Antibody Fv substitutions against UPF0339 protein ACIAD0721

The starting design is an antibody Fv that sits over the C-terminal end of the target sequence, taken from UPF0339 protein ACIAD0721. Every structure and outcome here is a computed prediction, and no binding has been measured.

Target: MSGWYEISQAKDGQYRFVLKAGNGEIILTSELYKAKASAENGIASVQKNSSDDARYERLVAKNDKPYFNLKAANHQVIGTSQFYASEQSRDKGIESVKNNGTTATVKDLTG

Starting design: VH: EVQLVESGGVLVKPGGSLKLSCAASGFTFSEYIMSWVRQTPEKRLEWVATINADGSDQYYTDDVKGRFTVSRDNARNNLFLQMSHLRSEDTGIYYCSRFESPKGLDFWGRGTTLTVSS VL: DIQMTQSPTSLSVSVGETVTITCRISENIIEALAWYQQKEGKSPQLLVYAADKLADGVPSRFSGSGSGTQYSLKINSLQSEDFGNYYCQHYFRLPKTFGGGTKVEIK

Predicted complex (target, then binder):
């Protein structure tokens, strides 16, 4: 099973999407959006940008754990990864987003 | 403690208009997506409309687009369904329901019955 | 729209029997499936969500299973309070449609 996106609603009424790998693991998380259409546009941006290595920003958090952002061409962050135990596992996470991010499949958990 | 109480269902002639209400209590209404679901005389369940927590987005099944409007008053904990150009196939029991992600429609009201007949 | 085929349409069974109701879906809905119970004269109540997770307060004799395009609700050792109508519903995308229902009645 290839991956899919899920749109859901946070407690404050805003929208968020995640990208899941085929095993259901969350591999990319969006910011919050006020409108559902904005979350849908964010998904389209990940679909467009996820195969391009130049769009990945490799980072290290305060706790020394590696993570990454995926960015659009205008440098806006369109998704953020979990924290990883190593640079190797972070780089595997990037490959997972590249492999799954072009999926057209969207699961709508907003009602 | 969660309660949803619908009202306003009556007999209406085809082409008529009607507004249904749903009074909510026992939860923070303004934080929840709400839906209307109807049950036909043949016992089929049909999703009708959904409205997001702050009321800014509304979604409708194709059969009712342009005829029905869902709205909410978060200050008074009320959900509404304004219906116009009613048809006999709109006859049924109308339930308001709370959506809880990822659970779906986790609480349903008691229903209010609409009959559209000449 | 996603097509939902629920079977059987009705069951005539005795208390203590095991019942299985099936929902077939026209496309993969990635376990975005719920089951509802409606007792005579009452509103529907959530039994199962996410294909296999029991809603709060639902007895363990109920279980959901399945994946992809086929899902099932099982009632082990059916009790007298379990008679009524059962509906599957997908919530994968709009419109969020219901199966046609299964009436479970006393033999």
């Amino acid at each position: 099973m290839s991956g899919w996106y899920e749109i859901s609603q946070a407690k404050d009424g805003q929208y968020r999407f995640v990208l899941k790998a085929g095993n259901g693991e969350i591999i990319l998380t969006s910011e919050l959006y006020k409108a559902k259409a904005s979350a849908e546009n964010g998904i389209a941006s990940v679909q467009k940008n996820s195969s391009d290595d130049a769009r990945y920003e490799r980072l290290v958090a305060k706790n020394d754990k590696p993570y990454f952002n995926l960015k659009a061409a205008n440098h806006q962050v369109i998704g953020t990864s979990q924290f990883y135990a190593s640079e190797q596992s972070r780089d595997k996470g990037i490959e997972s987003v590249k492999n799954n991010g072009t999926t057209a499949t969207v699961k709508d958990l907003t009602g | 403690e969660v309660q949803l109480v619908e009202s306003g269902g009556v007999l209406v002639k085809p082409g008529g208009s009607l507004k249904l209400s749903c009074a909510a209590s026992g939860f923070t209404f303004s934080e929840y997506i709400m839906s209307w679901v109807r049950q036909t005389p043949e016992k089929r369940l049909e999703w009708v409309a959904t409205i997001n927590a702050d009321g800014s987005d509304q979604y409708y099944t194709d059969d009712v687009k342009g005829r029905f409007t869902v709205s909410r008053d978060n200050a008074r904990n009320n959900l509404f369904l304004q219906m116009s150009h009613l048809r006999s196939e709109d006859t049924g029991i109308y339930y308001c329901s709370r959506f809880e992600s990822p659970k779906g429609l986790d609480f349903w009201g008691r229903g209010t019955t609409l009959t559209v007949s000449s | 729209d996603i097509q939902m085929t629920q079977s059987p349409t009705s069951l005539s069974v005795s208390v203590g029997e095991t019942v299985t109701i099936t929902c077939r879906i026209s496309e993969n809905i990635i376990e975005a499936l719920a089951w509802y119970q409606q007792k005579e004269g009452k509103s529907p109540q959530l039994l199962v969500y996410a294909a296999d997770k029991l809603a709060d307060g639902v007895p363990s004799r109920f279980s959901g299973s399945g994946s992809g395009t086929q899902y099932s609700l099982k009632i082990n050792s059916l009790q007298s309070e379990d008679f009524g109508n059962y509906y599957c519903q997908h919530y994968f995308r709009l419109p969020k449609t219901f199966g046609g229902g299964t009436k479970v009645e006393i033999k």

Numbering runs sequentially along each chain rather than by an antibody scheme. Light-chain I30, A32, Y91, F92 and K96 line the target's strand and tail from T105 to G111, while heavy-chain I33, T50, F99 and S101 gather around the tip. Heavy-chain N52 and D57 hydrogen-bond to target Y15, and heavy-chain Y59 rests against target K36. Each variant is built on and compared with the incumbent, the best design so far.

Does the variant with heavy-chain F99V and light-chain F92V show enhanced predicted affinity?

Result: No, it is greatly diminished, and no reliable complex emerges. In the incumbent, F99 covers target L109 to G111 and F92 covers target T105 to K107. Valine is probably too short to replace these rings, though either substitution could be responsible.

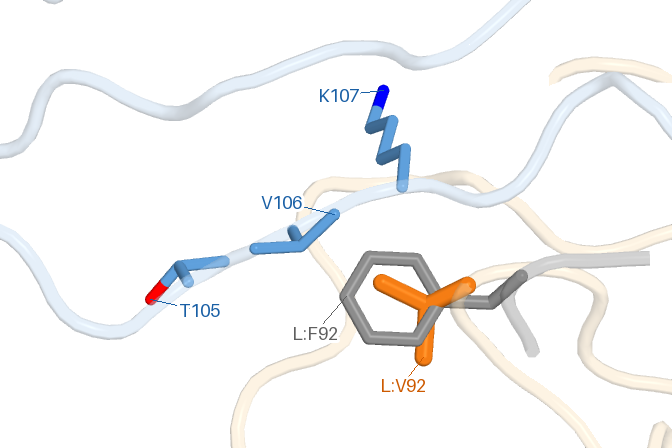
Light-chain F92V beside target T105, V106 and K107, with the old side chain gray, the new one orange and target residues blue. Only one of the repeated predictions is pictured each time, with dashes for its possible hydrogen bonds; some don't hold up in repeat predictions, and the text doesn't count them.

Should heavy-chain T50Y with heavy-chain F99W be avoided?

Result: No, the pair boosts predicted binding, and this variant becomes the incumbent. T50 touches only target G111, whereas Y50 also lies against T110 and hydrogen-bonds to T110 and K36. W99 keeps phenylalanine's packing and adds a hydrogen bond to the target L109 backbone, and heavy-chain I33 now reaches G111. Large rings bearing polar groups seem to suit this tail, although the credit cannot be divided.

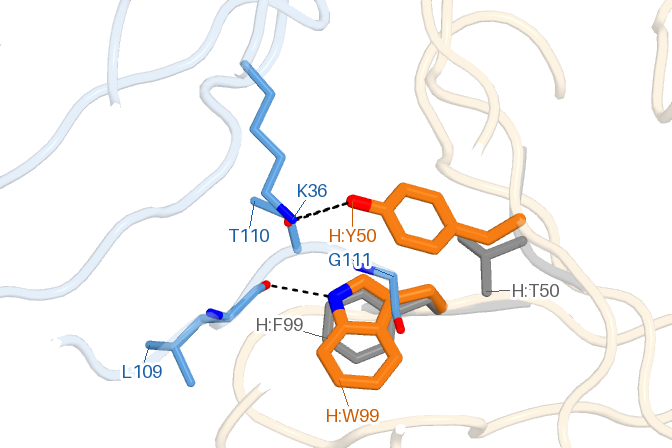
Heavy-chain F99W and T50Y with target K36, L109, T110 and G111.

Is the effect of heavy-chain I33T and W99S with light-chain N28L on predicted affinity positive, negative, or null?

Result: Strongly negative. T33 hydrogen-bonds to target Q9 and S99 to the G111 backbone, but position 33 stops packing on Q9 and T110, and the tryptophan's cover over the tail disappears. Y50 loses its bond to target K36, and light-chain K96 its salt bridge to D108. N28 only grazes target M1, and L28 finds no lasting contact. The new hydrogen bonds apparently cannot repay these losses.

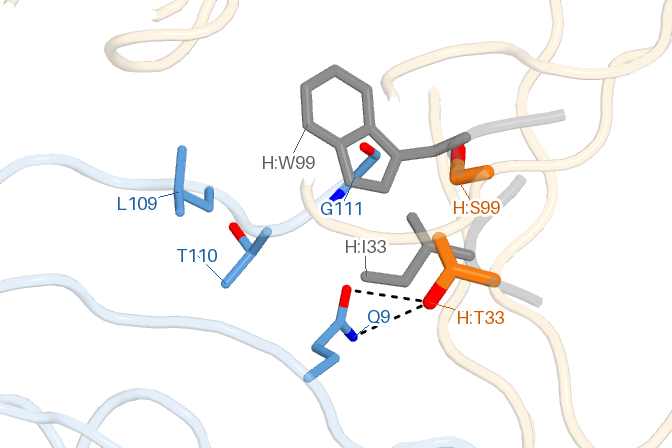
Heavy-chain I33T and W99S with target Q9, L109, T110 and G111.

For light-chain N28T, A32R and Y91F together, in which direction does predicted binding move?

Result: Sharply downward, with no dependable placement on the target. A32 sits against target K107, so arginine may bring both crowding and charge repulsion. Y91F removes the hydroxyl from a ring lying on target L109, while N28 has little contact to lose.

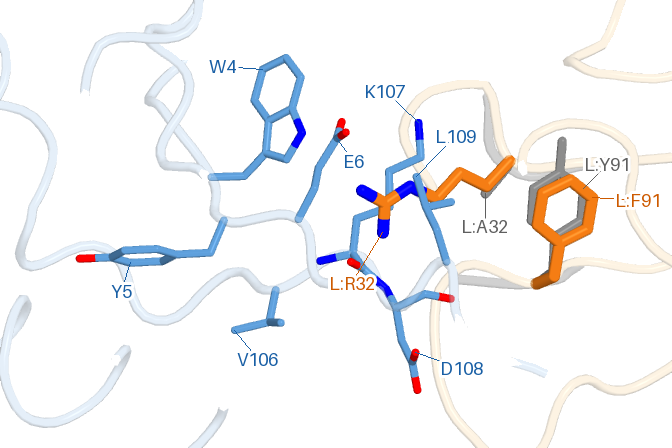
Light-chain A32R and Y91F near target W4, K107 and L109, overlaid on the incumbent's pose.

Claim: the variant with heavy-chain I33S and W99Y is predicted to bind better than the incumbent. Agree or disagree?

Result: Disagree; it is predicted to bind far worse. Y99 reproduces tryptophan's contacts, but S33 trades isoleucine's packing on target Q9, T110 and G111 for a hydrogen bond to the T110 backbone. The Fv shifts, and Y50 loses its hold on target K36 and T110. Isoleucine may help seat the tail, though W99Y could also contribute.

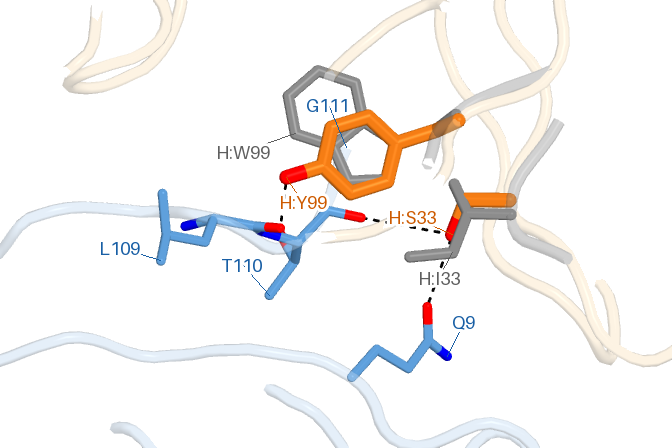
Heavy-chain W99Y and I33S with target Q9, L109, T110 and G111.

Does heavy-chain W99F with light-chain K96Y enhance predicted affinity?

Result: No, it falls steeply, and the model cannot settle on a complex. K96 forms a salt bridge with target D108 and hydrogen-bonds to the D108 and G111 backbone, a role that neutral tyrosine is unlikely to fill. Phenylalanine at 99 cannot bond to target L109, but the starting design accommodates it, so suspicion leans toward K96Y.

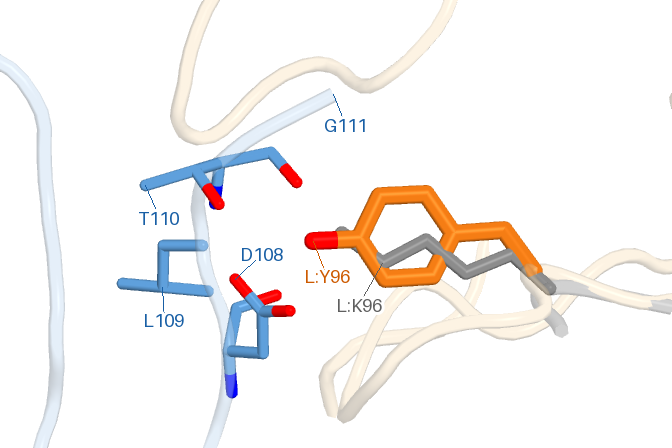
Light-chain K96Y near target D108 to G111, overlaid on the incumbent's pose.

Should heavy-chain A53V and D57E with light-chain K96R be avoided?

Result: No, predicted binding improves, and all three are carried into the new incumbent. V53 packs against target Q9, which alanine only brushes. E57 keeps the hydrogen bonds to target Y15 and the K36 backbone, and its longer side chain also leans on Y15. R96 retains the backbone bonds to target D108 and G111 but not lysine's packing or salt bridge. Light-chain I30 gains packing on target K107. The added packing may explain the gain, but no substitution is tested alone.

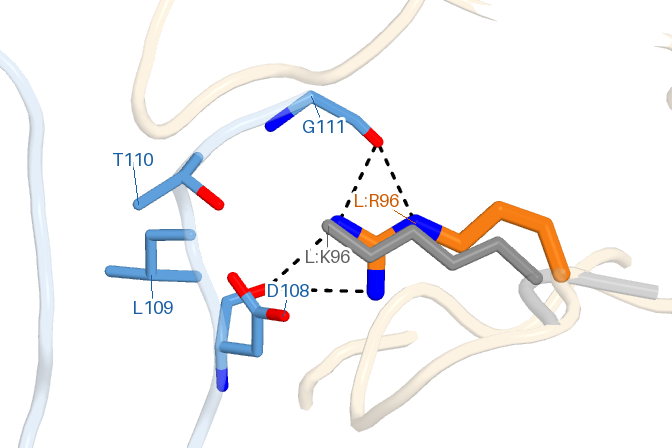
Light-chain K96R with target D108, L109, T110 and G111.

Is the predicted effect of light-chain I29A and R96E positive, negative, or null?

Result: Heavily negative, leaving the docking uncertain. Glutamate cannot donate R96's hydrogen bonds to the target backbone, and it brings negative charge toward target D108. I29 scarcely meets target K107, so any effect of shrinking it is probably indirect.

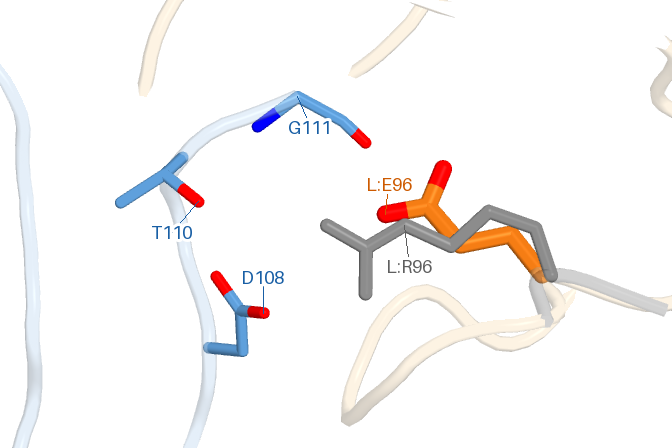
Light-chain R96E near target D108, T110 and G111, overlaid on the incumbent's pose.

Which way does predicted binding move with heavy-chain W99Y and light-chain F92Y?

Result: Steeply downward, with no trustworthy complex. Both positions stay aromatic, and Y99 preserves the contacts with target L109 when paired with S33. The added hydroxyl at 92 may fit poorly against target T105 to K107, but the contacts do not explain so large a drop.

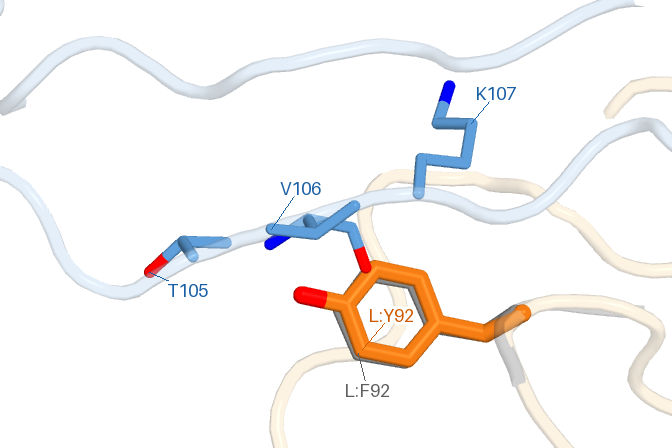
Light-chain F92Y near target T105, V106 and K107, overlaid on the incumbent's pose.

Claim: light-chain Y91S with F92L gives a better predicted binder. Agree or disagree?

Result: Disagree; predicted binding is much worse. S91 only skims target L109, where tyrosine packs. L92 keeps the backbone-to-backbone hydrogen bond with target D108 and still meets K107, but loses T105 and V106. Backbone pairing thus seems insufficient without broad side chains around it.

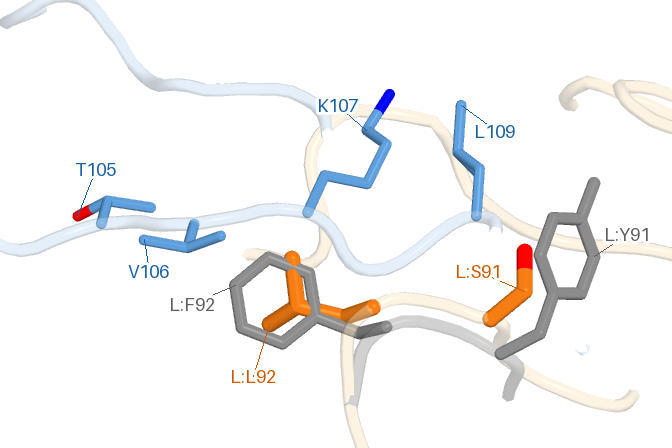
Light-chain F92L and Y91S with target T105, V106, K107 and L109.

Does heavy-chain S101V with light-chain F92D and R96F enhance predicted affinity?

Result: No, it is greatly diminished, and no convincing arrangement is found. Aspartate replaces the ring lying along target T105 to K107 with a small charged group, and phenylalanine cannot supply R96's bonds to target D108 and G111. S101 is by now only in slight contact with target L109, so it seems the least likely cause.

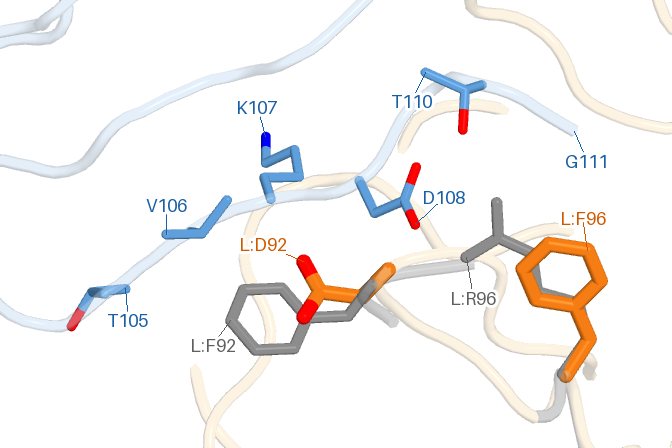
Light-chain F92D and R96F near target T105 to D108 and G111, overlaid on the incumbent's pose.

Should the combination of heavy-chain I33V, N52W and E57L be avoided?

Result: Yes, predicted binding drops sharply, and the Fv has no well-defined position. N52 and E57 both hydrogen-bond to target Y15. Leucine's side chain cannot do so, and tryptophan may be too bulky here. I33V also trims the side chain lying against target Q9 and the tail.

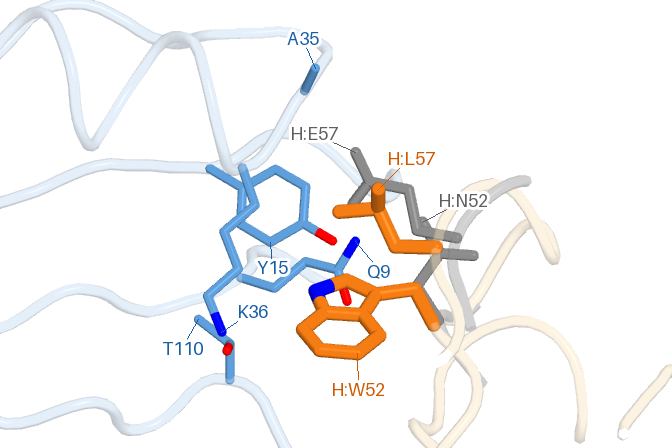
Heavy-chain E57L and N52W near target Q9, Y15 and K36, overlaid on the incumbent's pose.

Is the predicted effect of heavy-chain I33Y, Y50D and N52T positive, negative, or null?

Result: Very negative, without a credible complex. Aspartate lacks the reach and surface with which Y50 links target K36 to T110 and G111. Tyrosine at 33 may crowd the tail, and threonine at 52 may fall short of target Y15.

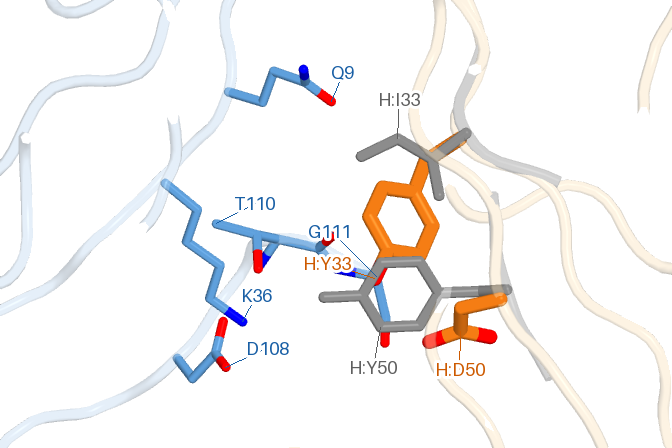
Heavy-chain I33Y and Y50D near target Q9, K36, T110 and G111, overlaid on the incumbent's pose.

For heavy-chain W99F with light-chain I30V and R96W, in which direction does predicted binding change?

Result: Far downward, and the placement is unresolved. Valine offers less surface than I30 to target W4 and K107, and F99 cannot hydrogen-bond to target L109. Tryptophan at 96 swaps a flexible, positively charged donor for a rigid ring, plausibly disrupting the bonds to target D108 and G111.

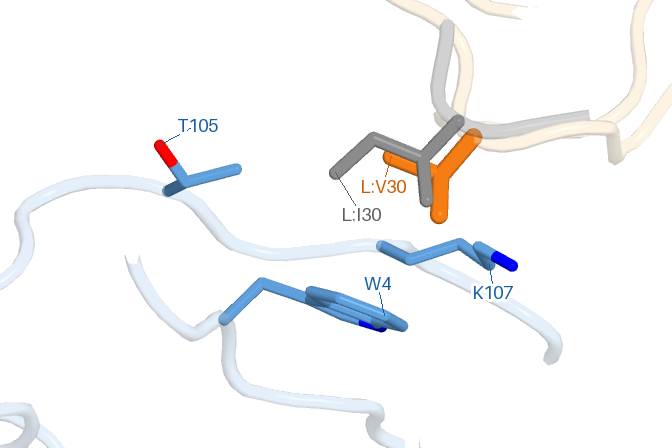
Light-chain I30V near target W4, T105 and K107, overlaid on the incumbent's pose.

Claim: heavy-chain Y50H and N52S with light-chain F92W improve predicted binding. Agree or disagree?

Result: Disagree; it is predicted to be far worse, with no reliable docking. Histidine and serine remain polar but are shorter, so they may miss target K36 and T110, and Y15, respectively. Tryptophan may be too wide for F92's place along the target strand.

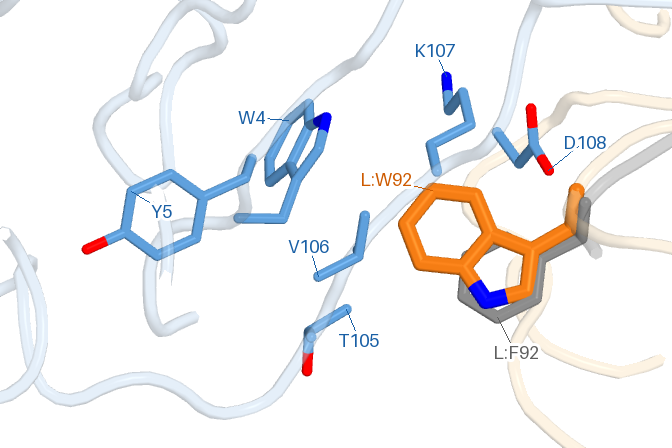
Light-chain F92W near target W4 and T105 to D108, overlaid on the incumbent's pose.

Does heavy-chain E57S with light-chain Y91V and R93L enhance predicted affinity?

Result: No, it falls a long way, and the complex is left in doubt. Serine probably cannot span target Y15 and the K36 backbone as E57 does, and valine removes the ring against target L109. R93 only just meets target D108, though its charge may help there.

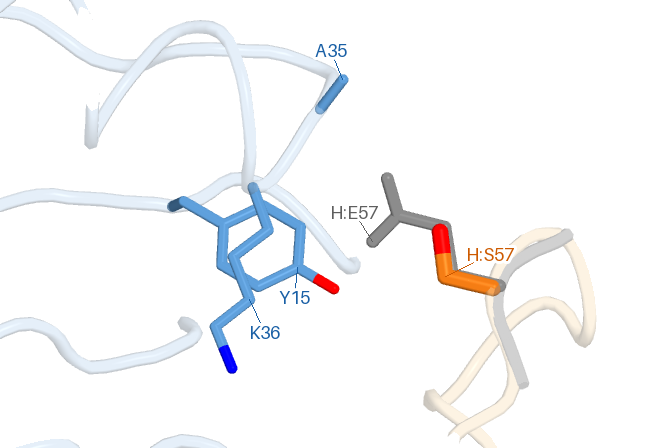
Heavy-chain E57S near target Y15, A35 and K36, overlaid on the incumbent's pose.

The best design overall carries heavy-chain T50Y, A53V, D57E and F99W with light-chain K96R. Its interface is modelled with confidence, and it is predicted to bind far better than the starting design.

Final design: VH: EVQLVESGGVLVKPGGSLKLSCAASGFTFSEYIMSWVRQTPEKRLEWVAYINVDGSEQYYTDDVKGRFTVSRDNARNNLFLQMSHLRSEDTGIYYCSRWESPKGLDFWGRGTTLTVSS VL: DIQMTQSPTSLSVSVGETVTITCRISENIIEALAWYQQKEGKSPQLLVYAADKLADGVPSRFSGSGSGTQYSLKINSLQSEDFGNYYCQHYFRLPRTFGGGTKVEIK

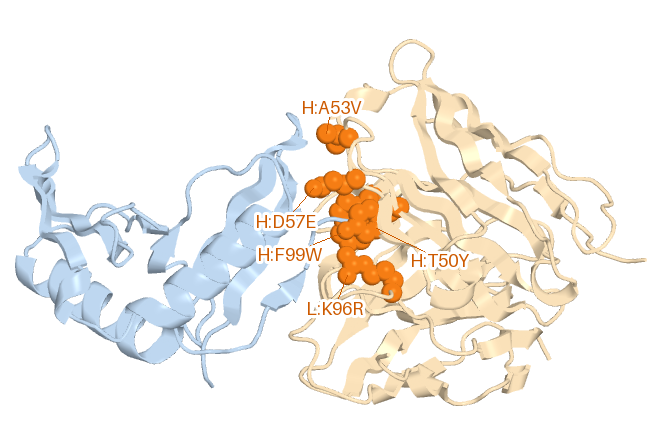
The final complex, with the target pale blue, the binder pale orange and side chains that differ from the start as orange spheres.

The predictions favor enclosing the target's final strand and tail with large side chains that also satisfy its backbone. That means heavy-chain Y50 and W99 as hydrogen-bonding rings, heavy-chain I33 for nonpolar packing, light-chain Y91 on target L109, and light-chain F92 along target T105 to K107. Light-chain 96 appears to need a long, positively charged donor for target D108 and G111, with arginine in the best design.

Around target Q9, Y15 and K36, they favor heavy-chain V53 for packing and heavy-chain N52 and E57 for hydrogen bonds. Beside target K107, they favor keeping light-chain I30 and the small A32. They disfavor shrinking the interface rings, trading packing for small polar groups, and placing acidic or aromatic residues at light-chain 96. Because every variant combines substitutions, these preferences for individual positions remain inferences.